An antibody facing this site on a DUF2835 domain-containing protein from Verrucomicrobiota had a mixed chemical problem to solve. A helix offered acidic side chains, a neighbouring loop presented tyrosine, lysine and isoleucine in a row, and the following strand added aromatic and basic groups. One surface had to cover the greasy parts without stranding the charges. All structures and outcomes below came from computer prediction, and none was tested experimentally.

Target: MSTSAYFYLKLTTEELLEYYQGYKIFVRVRTYQGFTIKFRAEHLRQWVTPLGIDGEFEIVFDKHNQFVSLRRLRAKGV

Starting antibody Fv: VH: EVQLQQSGAELVRPGASVKLSCTASGFSLILGVIHWVKQRPEQGLEWIGRIFPELGLTRYAPKFQDKATITADTSSNTAYLQLSSLTSEDTAVYYCTRVLIDDGDYKEYWGQGTTLTVSS VL: DIQMTQTTSSLSASLGDRVTISCRASQDIDDELNWYQQKPDGTVKLLIYYTSYLESGVPSRFSGSGSGTDYSLTISNLEQEDIATYFCQQFFKSPLTFGGGTKLEIK

Folding the sequences together gives this model.
Amino acid sequence: MSTSAYFYLKLTTEELLEYYQGYKIFVRVRTYQGFTIKFRAEHLRQWVTPLGIDGEFEIVFDKHNQFVSLRRLRAKGV
Amino acid sequence: EVQLQQSGAELVRPGASVKLSCTASGFSLILGVIHWVKQRPEQGLEWIGRIFPELGLTRYAPKFQDKATITADTSSNTAYLQLSSLTSEDTAVYYCTRVLIDDGDYKEYWGQGTTLTVSS
Amino acid sequence: DIQMTQTTSSLSASLGDRVTISCRASQDIDDELNWYQQKPDGTVKLLIYYTSYLESGVPSRFSGSGSGTDYSLTISNLEQEDIATYFCQQFFKSPLTFGGGTKLEIK
Repeated sequence: MSTSAYFYLKLTTEELLEYYQGYKIFVRVRTYQGFTIKFRAEHLRQWVTPLGIDGEFEIVFDKHNQFVSLRRLRAKGV
Repeated sequence: EVQLQQSGAELVRPGASVKLSCTASGFSLILGVIHWVKQRPEQGLEWIGRIFPELGLTRYAPKFQDKATITADTSSNTAYLQLSSLTSEDTAVYYCTRVLIDDGDYKEYWGQGTTLTVSS
Repeated sequence: DIQMTQTTSSLSASLGDRVTISCRASQDIDDELNWYQQKPDGTVKLLIYYTSYLESGVPSRFSGSGSGTDYSLTISNLEQEDIATYFCQQFFKSPLTFGGGTKLEIK
């Protein structure tokens, strides 16, 4: 069975460069469910803007804790 | 074929400033991050700071915040380390390194080092 | 600042030996650790990045492991060219910091 988790992520342009041009490979976040996950920064690529990343996300992983999908959630009321 | 060529040895007086250079050949310096590292003769390595040349974004270790200035000139494919108000504690070998992650693989290359001697 | 400690400053071993070099961080660094080799002539190169990933062109007799605060570099089947000083380095938090180094000599 796959599982879903939700998190908020804000990264500045400089912080993103640490992942794409520097040493960092994994993004570490605390989910709304209260646990910490790590996932490869490459999965964020389609959400990158010139101002960085600022949004809420759903991440899905399989029964072996392998990455399945990442998508950005739209804020309600906007 | 890919290399970082650093400027030659420097002998300077206390109180002066020096600007060390690190020139890339075989690749564009603007891609990736450039770090500067200090090594004293008997000691390990100290991180001075780094620059992302694409946007000119710098960060320094607190110890070097008022000592070092890192810049990059993309037109000459060269990064620079300027050290001010030199003292005998600045006598060291200085390395530049280039880091880029490409498709999950690290590419990291080190310059040959530049010896700086601060002597009265 | 995160202190990186390599308690063994010098290590002597024979050709063909298996050697383990330890590195301890003053706090959890989430596997964000590199290993470097510095040859006697001053040449420095990356061996292992992110605790356990082997850099391209590095012999498979080098391996890295660890988690949390405790990390190690293992060299199996030592060769003459492995005479060098080995440094760990964390990139979890600025300022980036190195261990004090472990000098490896072949008897």

Numbering runs sequentially along each chain. H: and L: mark the antibody's heavy and light chains, and residues without a prefix belong to the target. Each variant was built on, and compared with, the current lead, initially the starting antibody.

## Variant 1

H:p.Leu55Trp enlarged a residue that grazed Thr13 and Leu17. H:p.Tyr106Phe removed the hydroxyl from a CDR-H3 residue that lay against Tyr23 and Ile25 and hydrogen-bonded to the Tyr23 backbone. L:p.Tyr50Ile replaced a ring resting on Ile25 and Phe26.

Predicted binding was far weaker, and the complex could not be modelled reliably. Lost aromatic surface or added bulk could have been responsible.

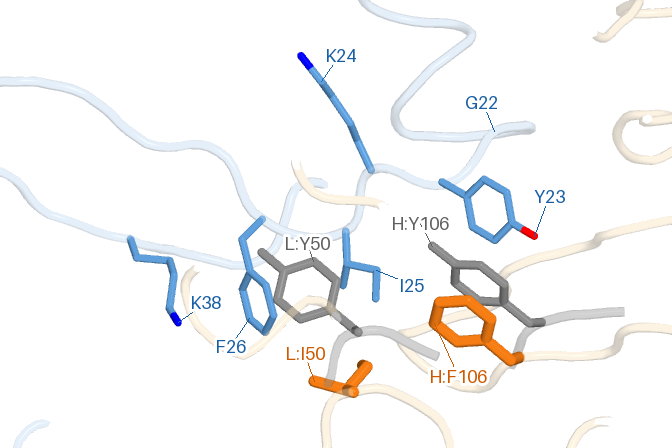
L:p.Tyr50Ile and H:p.Tyr106Phe near Tyr23, Ile25 and Phe26, with old side chains in gray, new ones in orange and target residues in blue. Here and below, any dashes link polar atoms that lie close in one sampled model; the text goes by what most predictions agree on, which may be fewer bonds.

## Variant 2

H:p.Phe52Leu removed a ring that covered Leu17, Glu18 and Gln21 on the helix. H:p.Val99Ile and H:p.Ile101Phe enlarged two CDR-H3 residues touching Gly22 and Tyr23.

The three together made predicted binding much weaker, with no dependable placement on the target. All were hydrophobic exchanges, suggesting that shape mattered as well as greasiness.

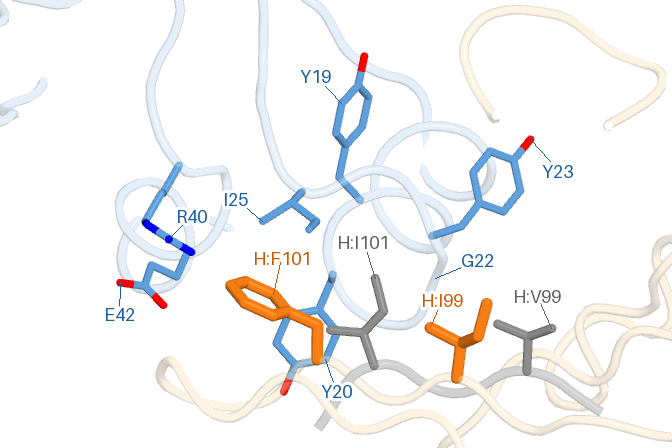
H:p.Ile101Phe and H:p.Val99Ile beside Gly22, Tyr23 and Ile25.

## Variant 3

H:p.Leu55Ser and L:p.Asp31Thr changed residues with only marginal contacts, the first to Thr13 and Leu17, the second to Lys38. L:p.Phe92Leu altered a residue whose backbone hydrogen-bonded to Lys24.

Predicted binding was essentially unchanged, so the starting antibody remained the current lead. H:Ser55 still brushed Leu17, L:Thr31 hydrogen-bonded to Lys38, and L:Leu92 kept the Lys24 bond, as a main-chain interaction can. Elsewhere, gains such as H:Val33 reaching Gln21 and Gly22 may have offset losses such as the H:Arg50 salt bridge to Glu18.

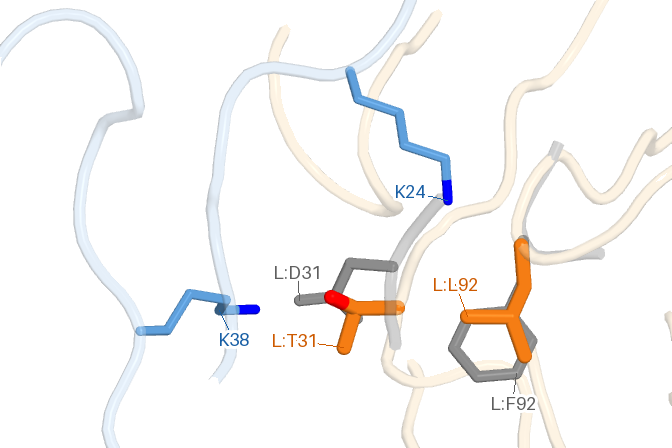
L:p.Phe92Leu and L:p.Asp31Thr with Lys24 and Lys38.

## Variant 4

H:p.Arg59Tyr replaced a salt-bridge partner of Glu14. H:p.Val99Lys put a charge where valine had met Gly22 and Tyr23, and H:p.Tyr106Val shortened the residue covering Tyr23 and Ile25.

No trustworthy complex emerged, and predicted binding was far weaker. Breaking an ion pair and pushing lysine into a nonpolar contact were both plausible costs.

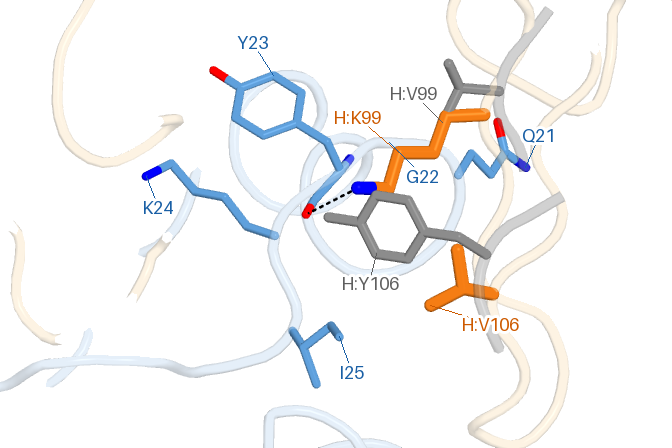
H:p.Val99Lys and H:p.Tyr106Val around Gly22, Tyr23 and Ile25.

## Variant 5

H:p.Gly32Ser added a side chain at a glancing contact with Gln21, while L:p.Asn34Phe placed a ring where asparagine had just reached Tyr23.

Predicted binding became much weaker, leaving the binding geometry uncertain. Such faint contacts did not explain the loss, although either position might have lacked room for more atoms.

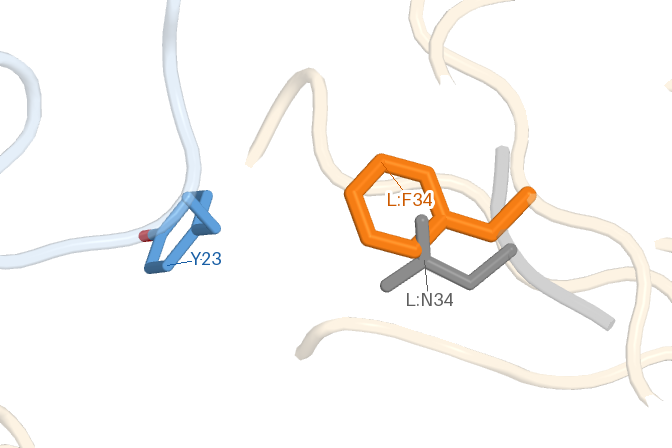
L:p.Asn34Phe next to Tyr23.

## Variant 6

H:p.Phe52Leu took the ring away from Leu17, Glu18 and Gln21. H:p.Leu100Phe enlarged a residue skimming Tyr20 and Gln21, and H:p.Tyr106Trp widened the ring against Tyr23 and Ile25.

This combination gave far weaker predicted binding and no reliable structure. As in variant 2, a smaller helix contact came with a bulkier CDR-H3, and the two effects could not be separated.

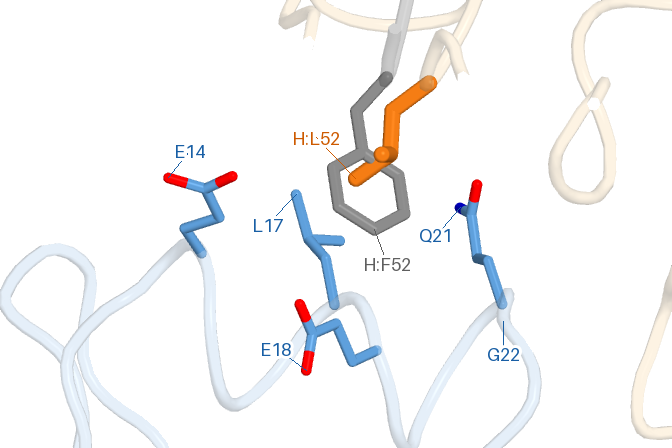
H:p.Phe52Leu facing Leu17, Glu18 and Gln21.

## Variant 7

H:p.Arg59Lys kept the positive charge paired with Glu14. L:p.Asp31Tyr enlarged a marginal neighbour of Lys38, and L:p.Leu96Lys charged a CDR-L3 position lying against Tyr23.

Binding was predicted to be much weaker, and the antibody found no convincing position. Burying lysine beside Tyr23 could have been costly. Lysine also lacks arginine's broad hydrogen-bonding group, so it may have suited Glu14 less well.

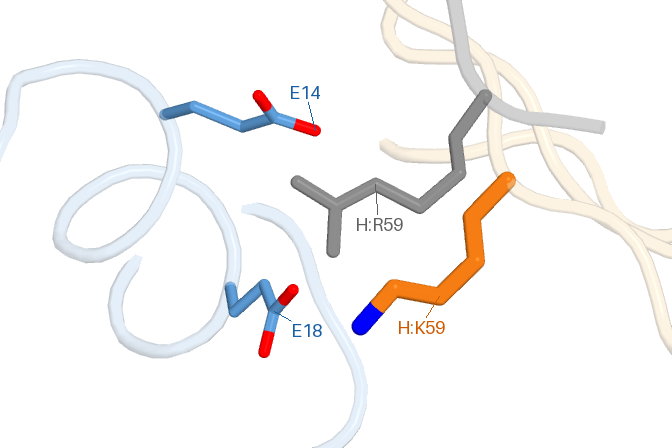
H:p.Arg59Lys near Glu14 and Glu18.

## Variant 8

H:p.Gly32Ala added a methyl group near Gln21, which the glycine had grazed. H:p.Tyr106Phe removed the hydroxyl from the residue contacting Tyr23 and Ile25 and bonding to the Tyr23 backbone.

Small as these changes were, predicted binding was far weaker and the modelled arrangement unreliable. Both had appeared in similar or identical form in earlier losses. Glycine can adopt backbone angles that strain other residues, which offered one possible explanation.

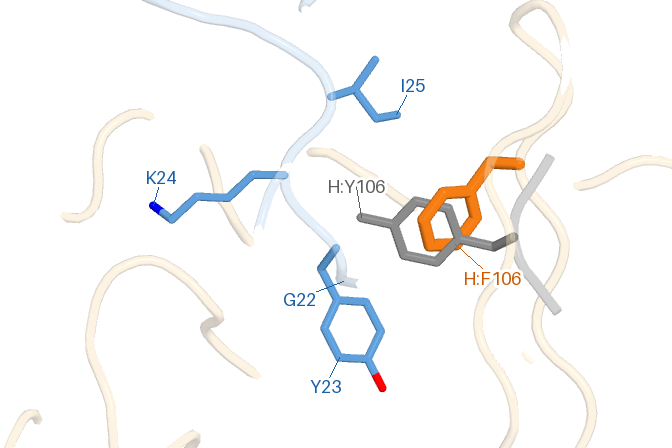
H:p.Tyr106Phe alongside Tyr23 and Ile25.

## Variant 9

H:p.Leu31Ser changed a CDR-H1 residue with no consistent target contact. H:p.Tyr106Ile replaced the hydrogen-bonding ring over Tyr23 and Ile25, and L:p.Leu96Ile shifted the branching of a side chain touching Tyr23.

Predicted binding was stronger, and all three substitutions entered the current lead. H:Ser31 brushed Gln21, both isoleucines kept their predecessors' nonpolar contacts, and L:Gln89 now met Tyr23. A closer fit around that tyrosine may have helped. The H:Tyr106 hydrogen bond was evidently dispensable in this setting, which argued against blaming its loss alone for earlier results.

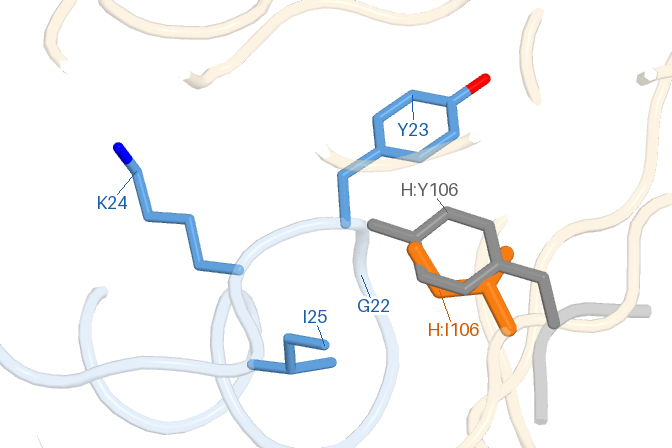
H:p.Tyr106Ile against Tyr23 and Ile25.

## Variant 10

H:p.Leu55Asn made the light contact with Thr13 and Leu17 polar. H:p.Ile106Tyr restored the ring where isoleucine touched Tyr23 and Ile25, and L:p.Ser52Asp charged a position with no lasting target contact.

The result was weaker predicted binding. H:Asn55 grazed Leu17, H:Tyr106 touched Tyr23 and Ile25 without its former hydrogen bond, and L:Asp52 stayed out of contact. Although L:Tyr50 gained a bond to the Ile25 backbone, Tyr23 lost contacts with H:Glu108, L:Tyr36 and L:Gln89, possibly the greater cost.

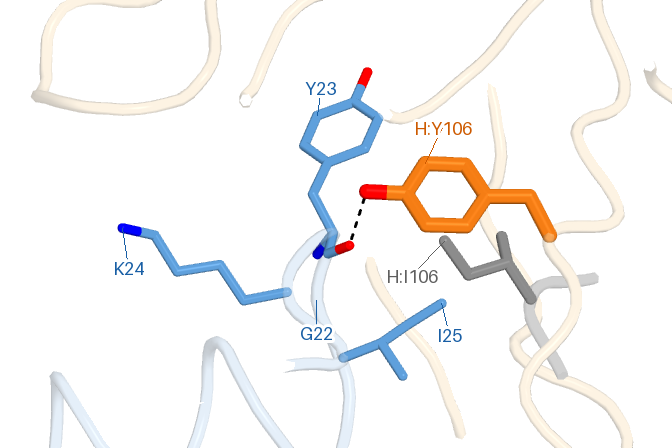
H:p.Ile106Tyr with the loop from Gly22 to Ile25.

## Variant 11

Three aromatic residues were replaced: H:p.Phe52Asn over Leu17, Glu18 and Gln21, L:p.Tyr50Val over Ile25 and Phe26, and L:p.Tyr53Leu against Phe26.

Predicted binding proved far weaker, with no credible docked arrangement. Smaller side chains probably could not replace so much flat contact surface on both flanks of the loop.

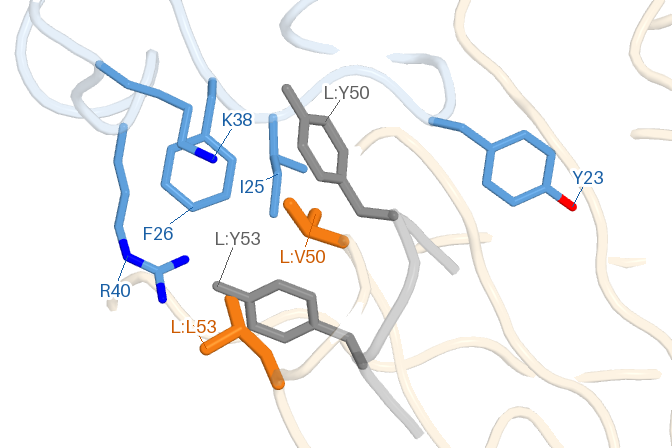
L:p.Tyr50Val and L:p.Tyr53Leu near Ile25 and Phe26.

## Variant 12

L:p.Glu32Lys reversed the charge of Lys24's salt-bridge partner, and L:p.Asn34Gln lengthened a residue at the edge of Tyr23.

The pair left predicted binding much weaker and the complex poorly defined. Repulsion between the two lysines was the simplest inference, though both variants that enlarged L:Asn34 fared badly.

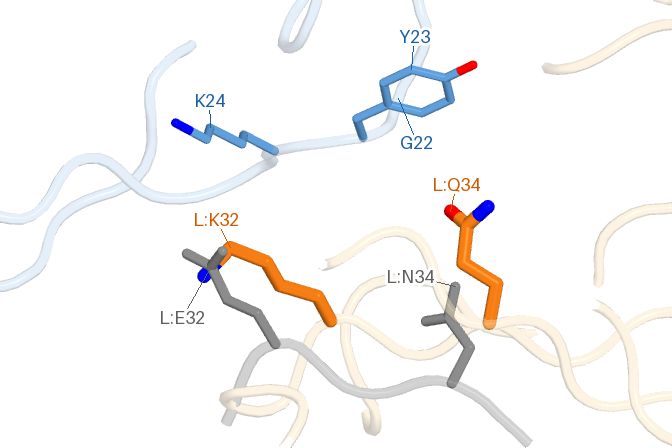
L:p.Glu32Lys and L:p.Asn34Gln beside Tyr23 and Lys24.

## Variant 13

H:p.Arg50Lys altered a residue that formed salt bridges with Glu14 and Glu18. H:p.Gly104Met added a side chain where the backbone hydrogen-bonded to Arg40, and L:p.Tyr49Val shrank a framework contact with Ile25.

Weaker binding was predicted. H:Lys50 paired only with Glu18, H:Met104 leaned on Arg40 and Glu42 without the backbone bond, and L:Val49 no longer held Ile25. L:Gln89 also left Tyr23. These losses apparently outweighed the methionine contacts and a new bond from L:Tyr50 to the Ile25 backbone.

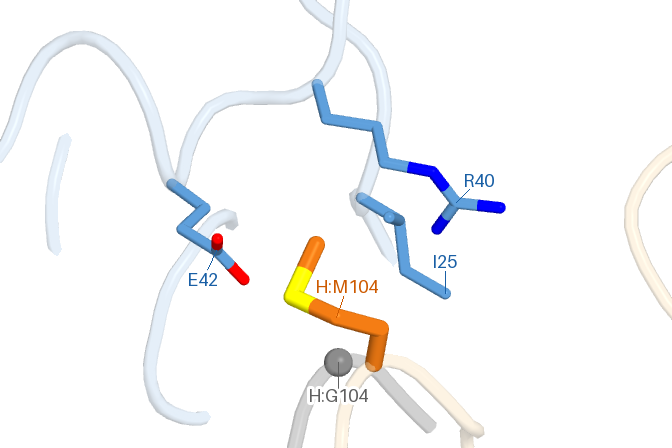
H:p.Gly104Met near Arg40 and Glu42.

## Variant 14

H:p.His35Phe changed a neighbour of Tyr23, H:p.Arg59Lys changed the partner of Glu14, and L:p.Phe91Glu put an acid in place of a ring against Tyr23 and Lys24.

Predicted binding was far weaker, and no placement could be trusted. Glutamate might in principle have paired with Lys24, but it also removed a nonpolar wall beside Tyr23. Every variant that replaced H:Arg59 had fared this badly, always alongside other substitutions.

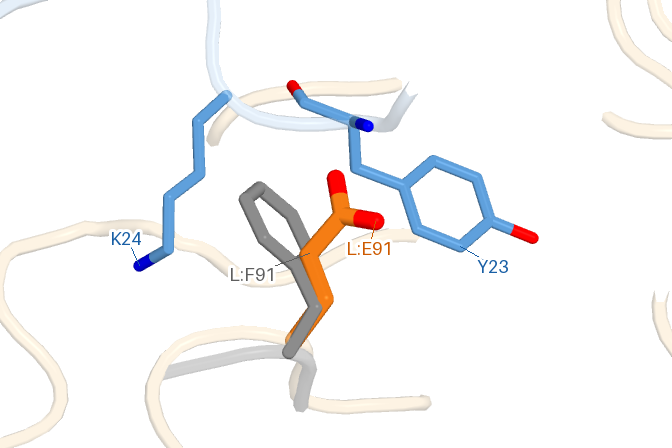
L:p.Phe91Glu with Tyr23 and Lys24, the variant superimposed on the earlier design's pose.

## Variant 15

H:p.Phe52Leu reduced the side chain covering Leu17, Glu18 and Gln21. H:p.Ile101Leu reshaped a residue that in the current lead touched Tyr20 and Ile25, and L:p.Tyr53Arg charged a contact with Phe26.

The prediction was for weaker binding. H:Leu52 retained only Leu17, and H:Leu101 only Ile25. L:Arg53 still touched Phe26 but sat near the like-charged Arg40. L:Asp31 also lost a salt bridge with Lys38, and L:Gln89 its Tyr23 contact. Thinner coverage and repulsion probably both contributed.

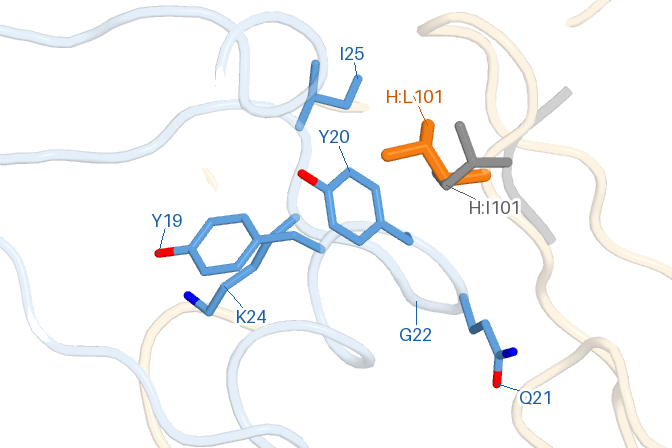
H:p.Ile101Leu between Tyr20 and Ile25.

## Variant 16

H:p.Val99Pro placed a rigid ring at a contact with Tyr23. H:p.Ile106Tyr returned tyrosine to the position touching Tyr23 and Ile25, and L:p.Asp30Tyr replaced a residue that lay against Arg28 and formed a salt bridge with it.

Predicted binding came out stronger, making this the current lead. H:Pro99 met both Gly22 and Tyr23, H:Tyr106 touched Ile25, and L:Tyr30 rested on Arg28. L:Tyr50 bonded to the Ile25 backbone, while H:Glu108 lost its hold on Tyr23 and L:Asp31 its bridge to Lys38.

Proline may have steadied CDR-H3, and aromatic rings can pair well with arginine. Since H:p.Ile106Tyr had also accompanied a loss in variant 10, its value possibly depended on its companions.

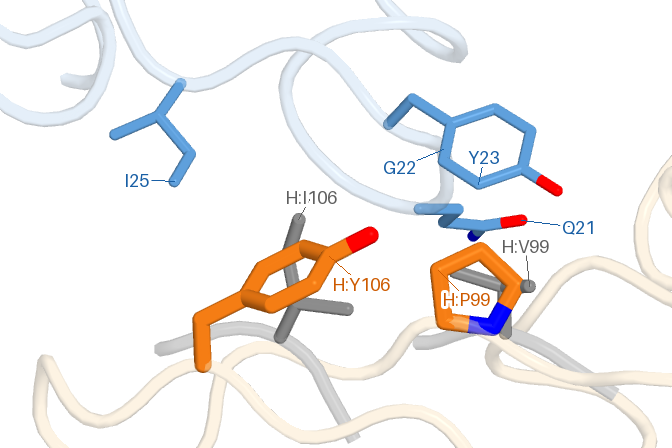
H:p.Val99Pro and H:p.Ile106Tyr around Gly22, Tyr23 and Ile25.

## Variant 17

H:p.Phe52Tyr added a hydroxyl to the ring over Leu17, Glu18 and Gln21. H:p.Glu108Val replaced an acid that now only skirted Tyr23.

With both in place, predicted binding was stronger, and both were kept. H:Tyr52 covered Leu17 and Gln21, while H:Val108 settled against Tyr23. H:Tyr106 regained its contact and backbone hydrogen bond with Tyr23, and L:Glu32 lay closer along Lys24. H:Arg50 lost its bridge to Glu18, and L:Tyr49 left Ile25. Replacing a poorly used charge with a nonpolar group beside Tyr23 was a plausible benefit, though neither substitution was tested alone.

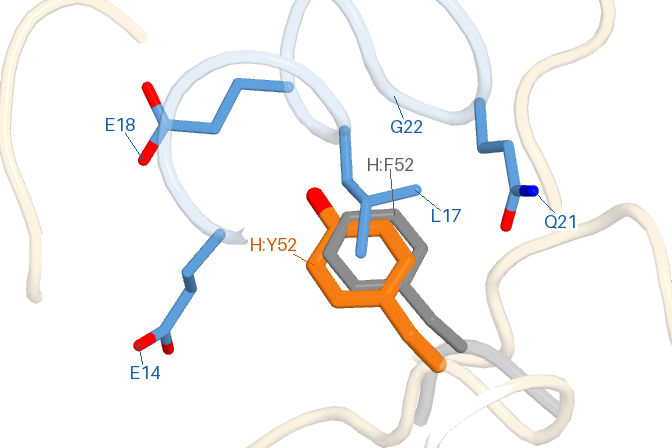
H:p.Phe52Tyr facing Leu17, Glu18 and Gln21.

## What the predictions favored

Variant 17 was the best design overall, with a confidently modelled interface and far stronger predicted binding than the start. It carried H:p.Leu31Ser, H:p.Phe52Tyr, H:p.Val99Pro, H:p.Glu108Val, L:p.Asp30Tyr and L:p.Leu96Ile.

Final antibody Fv: VH: EVQLQQSGAELVRPGASVKLSCTASGFSLISGVIHWVKQRPEQGLEWIGRIYPELGLTRYAPKFQDKATITADTSSNTAYLQLSSLTSEDTAVYYCTRPLIDDGDYKVYWGQGTTLTVSS VL: DIQMTQTTSSLSASLGDRVTISCRASQDIYDELNWYQQKPDGTVKLLIYYTSYLESGVPSRFSGSGSGTDYSLTISNLEQEDIATYFCQQFFKSPITFGGGTKLEIK

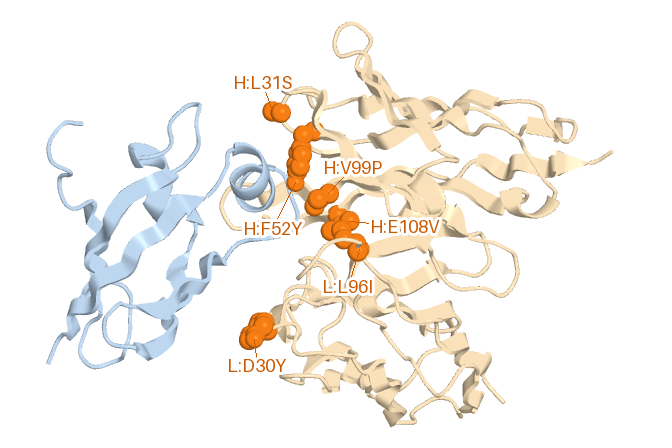
The final complex, with the target in pale blue, the antibody in pale orange and side chains differing from the start as orange spheres.

Because substitutions always came in groups, the preferences at single positions remained inferences. Above all, the predictions favored a close, largely nonpolar enclosure for Tyr23: compact H:Pro99, H:Val108 and L:Ile96, the rings of H:His35, H:Tyr106 and L:Phe91, and a hydrogen bond from L:Gln89. Isoleucine also served in place of H:Tyr106.

On the flanks they favored aromatic side chains, with H:Tyr52 over Leu17 and Gln21, L:Tyr50 over Ile25 and Phe26, and L:Tyr30 against Arg28. Complementary charges completed the site, with H:Arg50 and H:Arg59 facing Glu14, and L:Glu32 facing Lys24. H:Leu55 and L:Phe92 appeared to tolerate smaller residues.

The predictions argued against introducing charges beside Tyr23, placing positive groups near Lys24 or Arg40, enlarging H:Gly32 or L:Asn34, exchanging the Glu14-facing arginines even for lysine, and trading the rings of H:Tyr52 or L:Tyr50 for smaller side chains.